# An antibody against a helical face of 7,8-dihydroneopterin aldolase

The surface we are looking at is mostly helical, with loops at its edges, and it mixes hydrophobic side chains with glutamates, asparagines and histidines. It belongs to 7,8-dihydroneopterin aldolase from Alteromonadaceae, and an antibody Fv covers it.

Here is the target: MDKIIIQGLEVKSLIGVYDWERKAKQALLIDIELNVDLSVAAKSDNVSDTIDYAALALAVEEIANNSEFQLLEALASHIIEHLLSYQGVENAKLAITKPNILPNAVAVTVELSRESN

And here is the starting antibody: VH: EVQLVESGGGLVQPGGSLRLSCAASGLLGSIFIERWVRQAPGKGLEWVSLINSFDQINYADSVKGRFIISRHNSKNILYLQMNSLRAEDTAVYFCARWDYLDFKEVWGQGTAVTVSA VL: DIQLTQSPSFLSASVGDRVTITCRASQGIDRYLAWYQQKPGRAPKLLIYAADYLQSGVPSRFSGSGSGTVFTLTISSLQPEDFATYYCQQSESTPWTFGQGTKLEIK

This is the structural model for those sequences.
């Protein structure tokens, strides 16, 4: 299955349960994999035959910026719902990484995988 | 094409209540922000409230505790319940919808609210 | 709250002129700045979102630039239908806020 992969997309979001987390947005890293047939775009060389991944990245960034979830799981669930709304996407995988949240770990990552119905 | 139609405006005495409605029609995306924006006669634009497709709600300080934004999700009707109305709430009230999939924004034509003894 | 200050508040120009309107934010808003056009008795119309992205159906003579705290709207060659009031709006954080507006009049 062909894929589109966006790695290390930095977004800002109001995320977490603690009072200090509710006062300021935090940087998160998002990794995206979309399973989608790329054969038409590969043949036509036409941007209208593929997913506009620059526009997709902007939408994901703006969704995160305008979100106020407590849990990474909730934010991830709603972003992956958006990814699956793009025409031709059969599967999506989304990882959201929150760095430096645990004293003895580099980061916490939540990863979701969903199929299009 | 998406269309928004506001209704429910009118003349009301100070301390009174009104409920504004904004009916959305057309092909509607599932990830969006809807909001109310008002404009007093001869004045600039003022954001009042928003609700996103994740049911997250925010208000301008000037209306907190008096105004309640809500939606009927299956009918795609946005509401603004305005209580304890004051003379300074006199304005044309617009609804607007932003769609994250295609980055399109649609506005209604506004409904007038006059608060006068 | 984030305050947006537009300059100038009034602008007189002729058809064909190049016009620039500035919006200054009281704190950083990244690229989360939109520009609106409003004619009397009508709803606002989105021109530019995310600082420099042109809304569908908006003529290419409109452009936006800037990030952080200073943003500009430029009209490269003014047309008769461009005489209106222009607003900037930030969406970095709630409450969302508008600038005070810039009225563009025919000279």
């Amino acid at each position: 299955m062909d894929k589109i992969i966006i790695q290390g997309l930095e977004v800002k979001s109001l995320i977490g349960v603690y009072d200090w987390e509710r006062k300021a947005k935090q940087a998160l890293l998002i990794d995206i994999e979309l399973n989608v047939d790329l054969s038409v775009a590969a043949k036509s060389d036409n941007v209208s035959d593929t997913i506009d991944y620059a526009a997709l990245a902007l939408a994901v960034e703006e969704i995160a910026n305008n979100s106020e979830f407590q849990l990474l799981e909730a934010l991830a669930s709603h972003i992956i719902e958006h990814l699956l709304s793009y025409q031709g996407v059969e599967n999506a995988k989304l990882a959201i990484t929150k760095p430096n949240i645990l004293p003895n770990a580099v980061a916490v990552t939540v990863e979701l995988s969903r199929e299009s119905n | 094409e998406v269309q928004l139609v506001e209704s429910g405006g009118g003349l009301v005495q100070p301390g009174g209540s009104l409920r504004l409605s904004c009916a959305a029609s057309g092909l509607l995306g599932s990830i969006f922000i809807e909001r109310w924006v008002r404009q007093a006669p001869g004045k600039g634009l003022e954001w009042v409230s928003l609700i996103n497709s994740f049911d997250q709600i925010n208000y301008a300080d000037s209306v907190k505790g008096r105004f309640i934004i809500s939606r009927h999700n299956s009918k795609n009707i946005l509401y603004l319940q305005m209580n304890s109305l004051r003379a300074e709430d006199t304005a044309v009230y617009f609804c607007a919808r932003w769609d994250y999939l295609d980055f399109k924004e649609v506005w209604g034509q506004g409904t007038a609210v006059t608060v006068s003894a | 709250d984030i305050q947006l200050t537009q300059s100038p508040s009034f602008l007189s120009a002729s058809v064909g002129d190049r016009v620039t309107i500035t919006c200054r934010a009281s704190q950083g808003i990244d690229r989360y700045l939109a520009w609106y056009q409003q004619k009397p008795g009508r709803a606002p119309k989105l021109l530019i979102y995310a600082a420099d992205y042109l809304q569908s159906g908006v003529p290419s003579r409109f452009s936006g630039s800037g990030s952080g705290t200073v943003f500009t709207l430029t009209i490269s060659s003014l047309q008769p239908e461009d005489f209106a009031t222009y607003y900037c709006q930030q969406s970095e954080s709630t409450p969302w806020t508008f600038g005070q507006g810039t009225k563009l009049e025919i000279k």

Every structure and every effect on binding here is computed rather than measured. Numbering runs sequentially along each chain, and antibody residues are labelled heavy or light. We compare each variant with the parent, the best design so far.

## The central helix and its flanks

We begin with light Y32S. This CDR-L1 tyrosine hydrogen-bonds to target Glu61 and lies against Glu61, Glu62 and Asn65. Predicted affinity falls sharply, and we keep the parent. The variant has no reliable bound structure to inspect, but serine is probably too small to replace the ring.

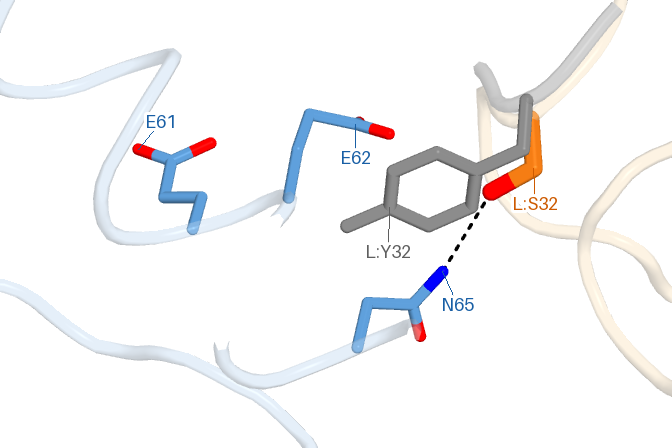
Light Y32S is shown with the old side chain in gray, the new one in orange, and target Glu61, Glu62 and Asn65 in blue. The close-ups each come from a single predicted structure, whose polar contacts are dashed; only those that persist from model to model count as bonds in the text.

Next comes heavy Y100S/light S91I. Heavy Tyr100 rests on target Glu62 and Ile63 and hydrogen-bonds to Asn66, while light Ser91 only grazes target Asn65 and Asn66. The pair comes out far behind in the prediction. The antibody cannot be placed with confidence, and we cannot tell which mutation is responsible.

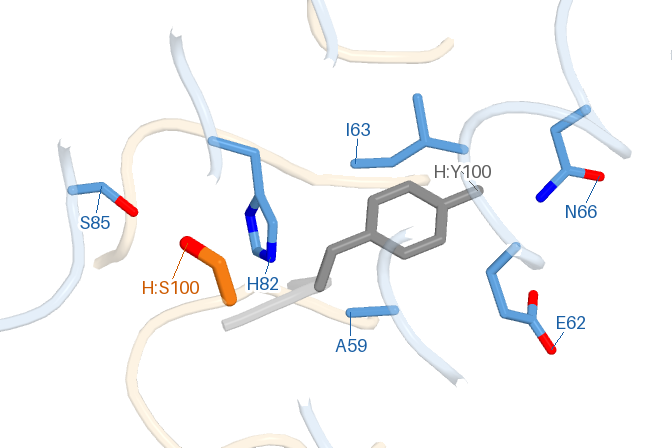
Heavy Y100S appears with target Glu62, Ile63 and Asn66.

Now take heavy I31F/light Y32F. Heavy Ile31, in CDR-H1, touches target Ile63, Glu81 and His82, and light Tyr32 has its hydrogen bond to target Glu61. Predicted affinity rises, and this becomes the parent.

Heavy Phe31 keeps target Glu81 and His82, and light Phe32 keeps target Glu62 and Asn65. Heavy Trp98 gains a hydrogen bond to target Glu62, and light Asp30 is no longer near the like charge of target Glu61, although light Glu92 loses its salt bridge to target Lys25. A better fit around the glutamates may help, but neither mutation can take the credit alone.

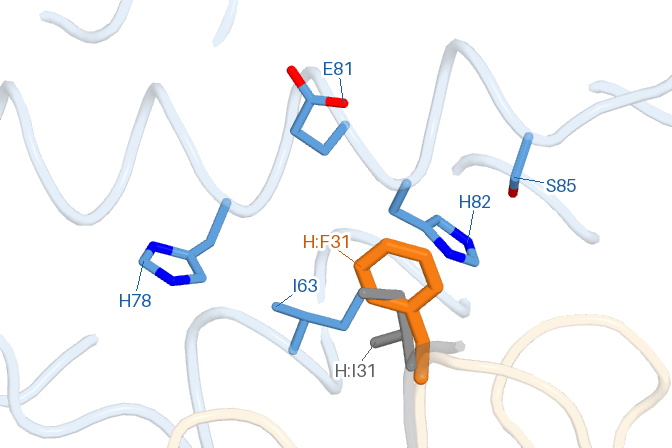
Heavy I31F is drawn with target Ile63, Glu81 and His82.

In CDR-H3, heavy L101R replaces a leucine lying against target His82 and Tyr86. The prediction hardly moves, so leucine stays. Arginine keeps target Tyr86 and trades the His82 contact for hydrogen bonds to Ser85, apparently an even exchange here.

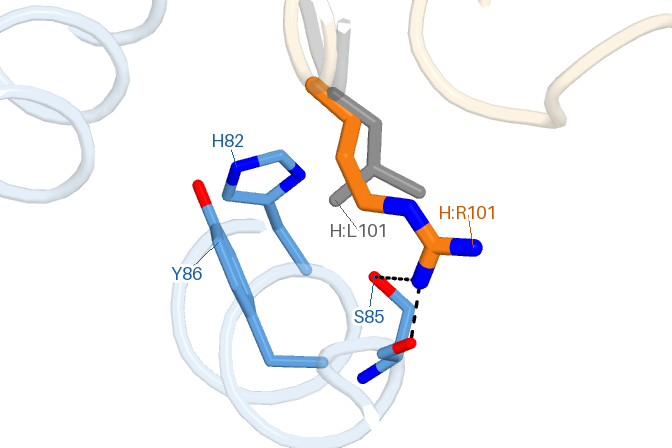
Heavy L101R is shown with target His82, Ser85 and Tyr86.

Heavy Q56T/light F32L changes both chains. Heavy Gln56 touches target Ser67 and Glu68 and hydrogen-bonds to the Glu68 backbone, while light Phe32 covers target Glu62 and Asn65. The result is a large predicted loss, with no trustworthy structure. Losing the ring, the glutamine's reach, or both could account for it.

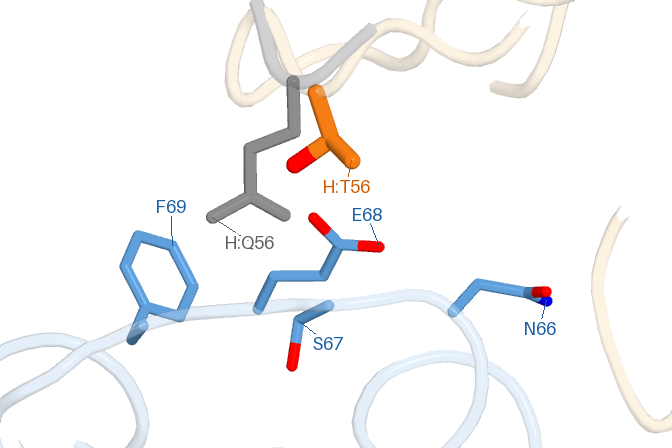
Heavy Q56T appears with target Ser67, Glu68 and Phe69.

With heavy N58V/Y100G, we replace an asparagine that hydrogen-bonds to target Glu68 and the tyrosine that meets target Glu62, Ile63 and Asn66. The modelled interaction gets much weaker. Again no dependable pose emerges, so the two effects remain entangled, though glycine would offer little packing and might loosen the loop.

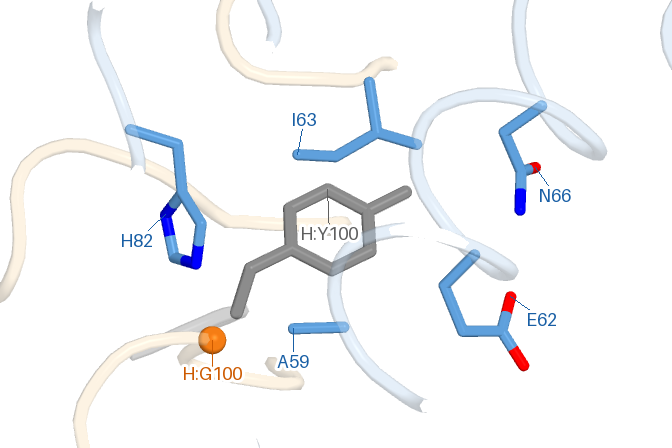
Heavy Y100G is drawn with target Glu62, Ile63 and Asn66.

## Where CDR-H3 meets the helices

Heavy F103L alters a ring that sits on target Ala55, Leu58 and Ala59. This variant comes out ahead in the prediction, and we carry it forward. Leucine keeps both target alanines and lets go of Leu58. Perhaps the smaller side chain settles more easily on their methyl groups, but the contacts alone do not explain the gain.

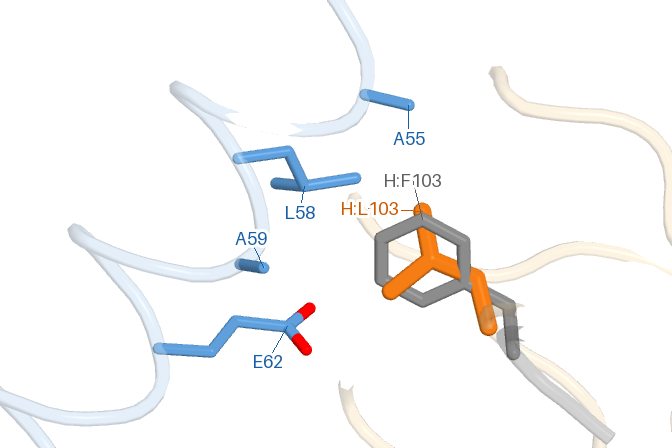
Heavy F103L is shown with target Ala55, Leu58 and Ala59.

On this parent we revisit heavy L101R, with the leucine still touching target His82 and Tyr86. Predicted affinity falls. Arginine reaches target Tyr86 and the Ser85 backbone, but lacks the additional Ser85 hydrogen bond we saw earlier. That may leave too little to pay for losing target His82.

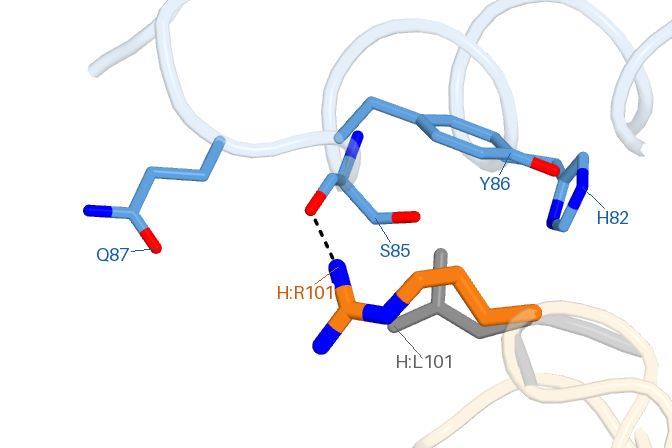
Heavy L101R appears with target His82, Ser85, Tyr86 and Gln87.

What about heavy Y100L? The tyrosine still lies on target Glu62 and Ile63 and hydrogen-bonds to Asn66. Predicted affinity holds about level, and the parent stands. Leucine touches target Glu62, and its backbone hydrogen-bonds to target His82. Heavy Phe54 picks up target Asn66, while light Phe32 loses target Glu62. It seems a sizeable aliphatic side chain can serve here as its neighbours adjust.

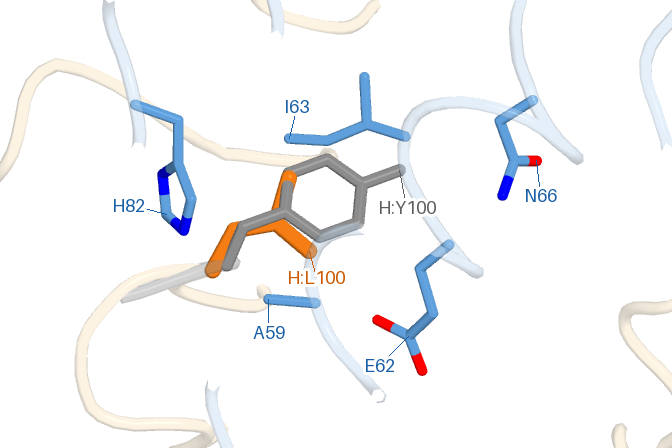
Heavy Y100L is drawn with target Glu62, Asn66 and His82.

Heavy F54L/Y100F changes that same tyrosine along with a CDR-H2 ring that contacts target Ile63, Phe69 and His78. We get a steep predicted loss. Heavy Leu54 misses target Ile63, and heavy Phe100 keeps its packing but cannot hydrogen-bond to target Asn66. Heavy Asn52 and Gln56 also lose their bonds to the target backbone. Since leucine is tolerated at heavy position 100, a disturbed CDR-H2 is the likelier cause, though neither mutation is tested alone.

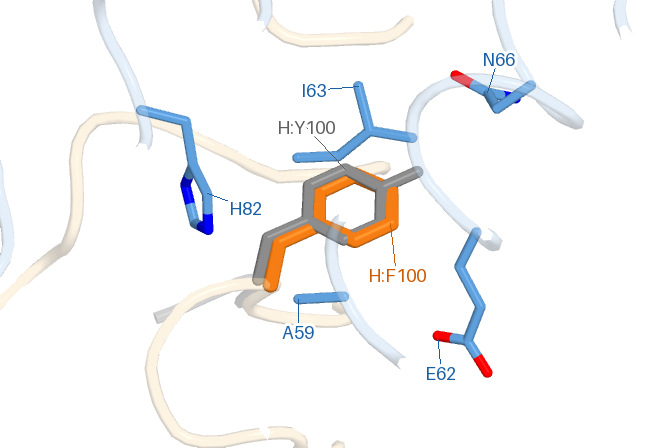
Heavy Y100F is shown with target Glu62, Ile63 and Asn66.

## The first and second CDRs of each chain

Heavy F31T replaces the ring resting on target Glu81 and His82. The modelled interaction gets stronger, giving us a new parent. Threonine touches target Ile63 and His82 and hydrogen-bonds to the histidine. Its small branched shape and hydroxyl plausibly suit a spot that is part hydrophobic and part polar.

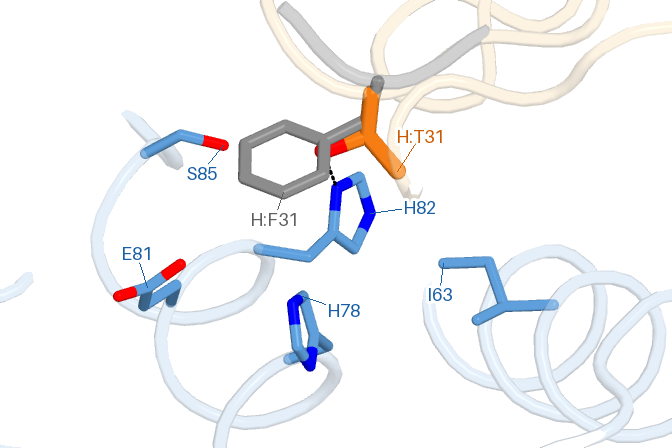
Heavy F31T appears with target Ile63, Glu81 and His82.

Heavy N52L removes an amide that hydrogen-bonds to the backbone of target Asn66. The prediction is essentially unchanged, so we keep asparagine. Leucine scarcely reaches the target, but heavy Gln56 now touches target Ser67 and light Glu92 regains its salt bridge with target Lys25, which may compensate.

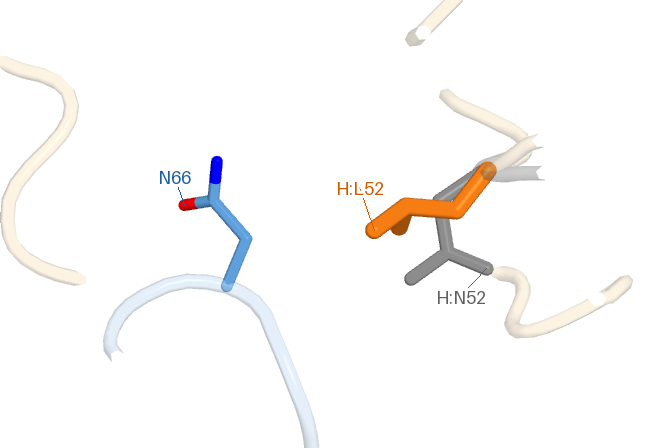
Heavy N52L is drawn with target Asn66.

Over in CDR-L2, light Y53L changes a tyrosine lying on target Leu58. The variant draws about even in the prediction and is not adopted. The new side chain only brushes target Leu58, suggesting that this particular contact contributes little.

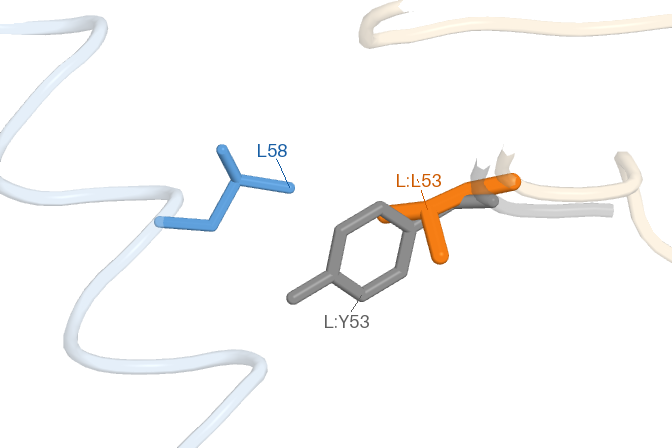
Light Y53L is shown with target Leu58.

Now consider heavy T31E, where threonine touches target Ile63 and hydrogen-bonds to His82. This one comes out behind in the prediction. Glutamate still touches target His82 but loses the hydrogen bond and Ile63. Heavy Leu101 also leaves target His82, and heavy Asn52 loses its bond to target Asn66, although the salt bridge to target Lys25 returns. A longer, charged side chain probably fits poorly, especially near target Glu81.

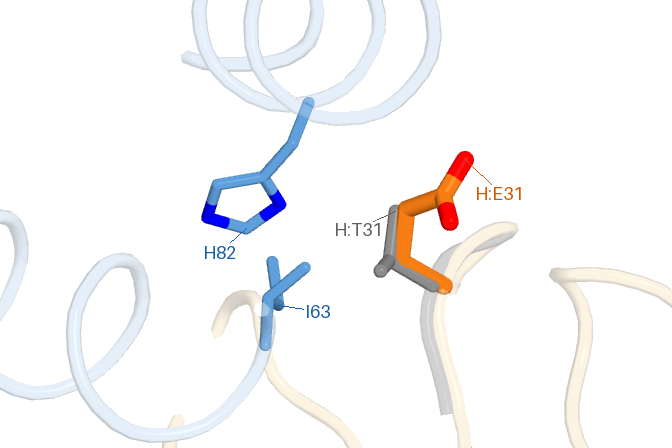
Heavy T31E appears with target Ile63 and His82.

Light A50P swaps an alanine that rests against target Leu58. The modelled interaction gets weaker. Proline keeps that contact, but light Tyr49 and Tyr53 lose it while heavy Leu103 gains it. Light Tyr49 also replaces heavy Trp98 as a hydrogen-bond partner of target Glu62. The rigid proline may be pushing its neighbours into a less favorable arrangement.

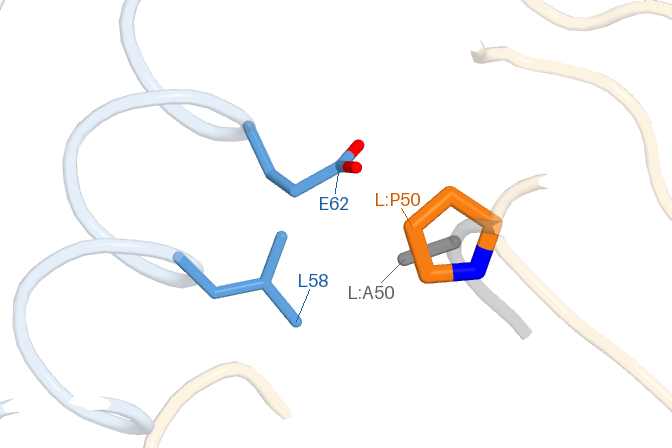
Light A50P is drawn with target Leu58 and Glu62.

Light F32Y restores the hydroxyl to a ring that now touches target Glu61, Glu62 and Asn65. Predicted affinity stays about the same, and phenylalanine remains. Tyrosine recovers the hydrogen bond to target Glu61, but target Glu62 loses both the ring contact and its bond to heavy Trp98. The ring appears to matter more than the hydroxyl.

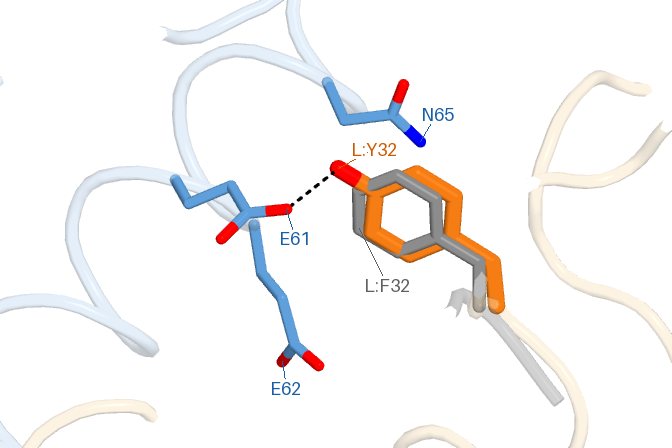
Light F32Y is shown with target Glu61, Glu62 and Asn65.

## The whole interface

The best design carries heavy I31T/F103L and light Y32F. It comes out far ahead of the start in the prediction, with a confidently modelled interface.

Here is its sequence: VH: EVQLVESGGGLVQPGGSLRLSCAASGLLGSTFIERWVRQAPGKGLEWVSLINSFDQINYADSVKGRFIISRHNSKNILYLQMNSLRAEDTAVYFCARWDYLDLKEVWGQGTAVTVSA VL: DIQLTQSPSFLSASVGDRVTITCRASQGIDRFLAWYQQKPGRAPKLLIYAADYLQSGVPSRFSGSGSGTVFTLTISSLQPEDFATYYCQQSESTPWTFGQGTKLEIK

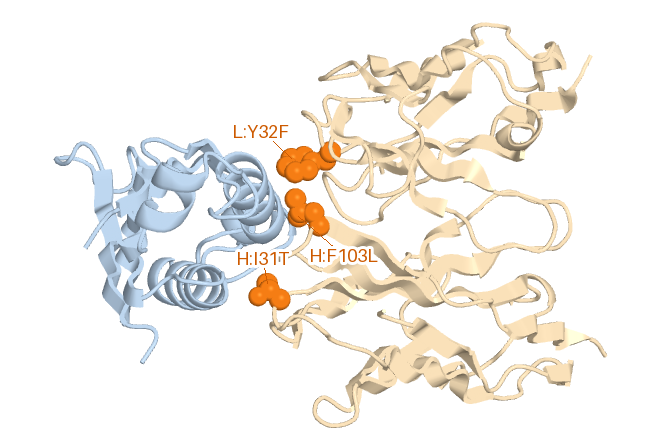
The final complex has the target in pale blue and the antibody in pale orange, with side chains that differ from the start as orange spheres.

So what does this target want? The predictions favor an aromatic ring at light position 32, over target Glu61, Glu62 and Asn65. They favor a small hydrogen-bonding threonine at heavy 31, beside target Ile63 and His82. Leucine is preferred at heavy 103, on target Ala55 and Ala59, and at heavy 101, against target His82 and Tyr86. Heavy 100 accepts tyrosine or leucine. Heavy Phe54, Gln56 and Asn58 look worth keeping around target Glu68 and Phe69, though that evidence comes only from paired mutations. Heavy 52 and light 53 each tolerate leucine.

The predictions argue against serine at light 32, glutamate at heavy 31 and proline at light 50, and, less certainly, against very small residues at heavy 100. Arginine at heavy 101 is neutral at best, so weigh any new hydrogen bond against the packing it gives up.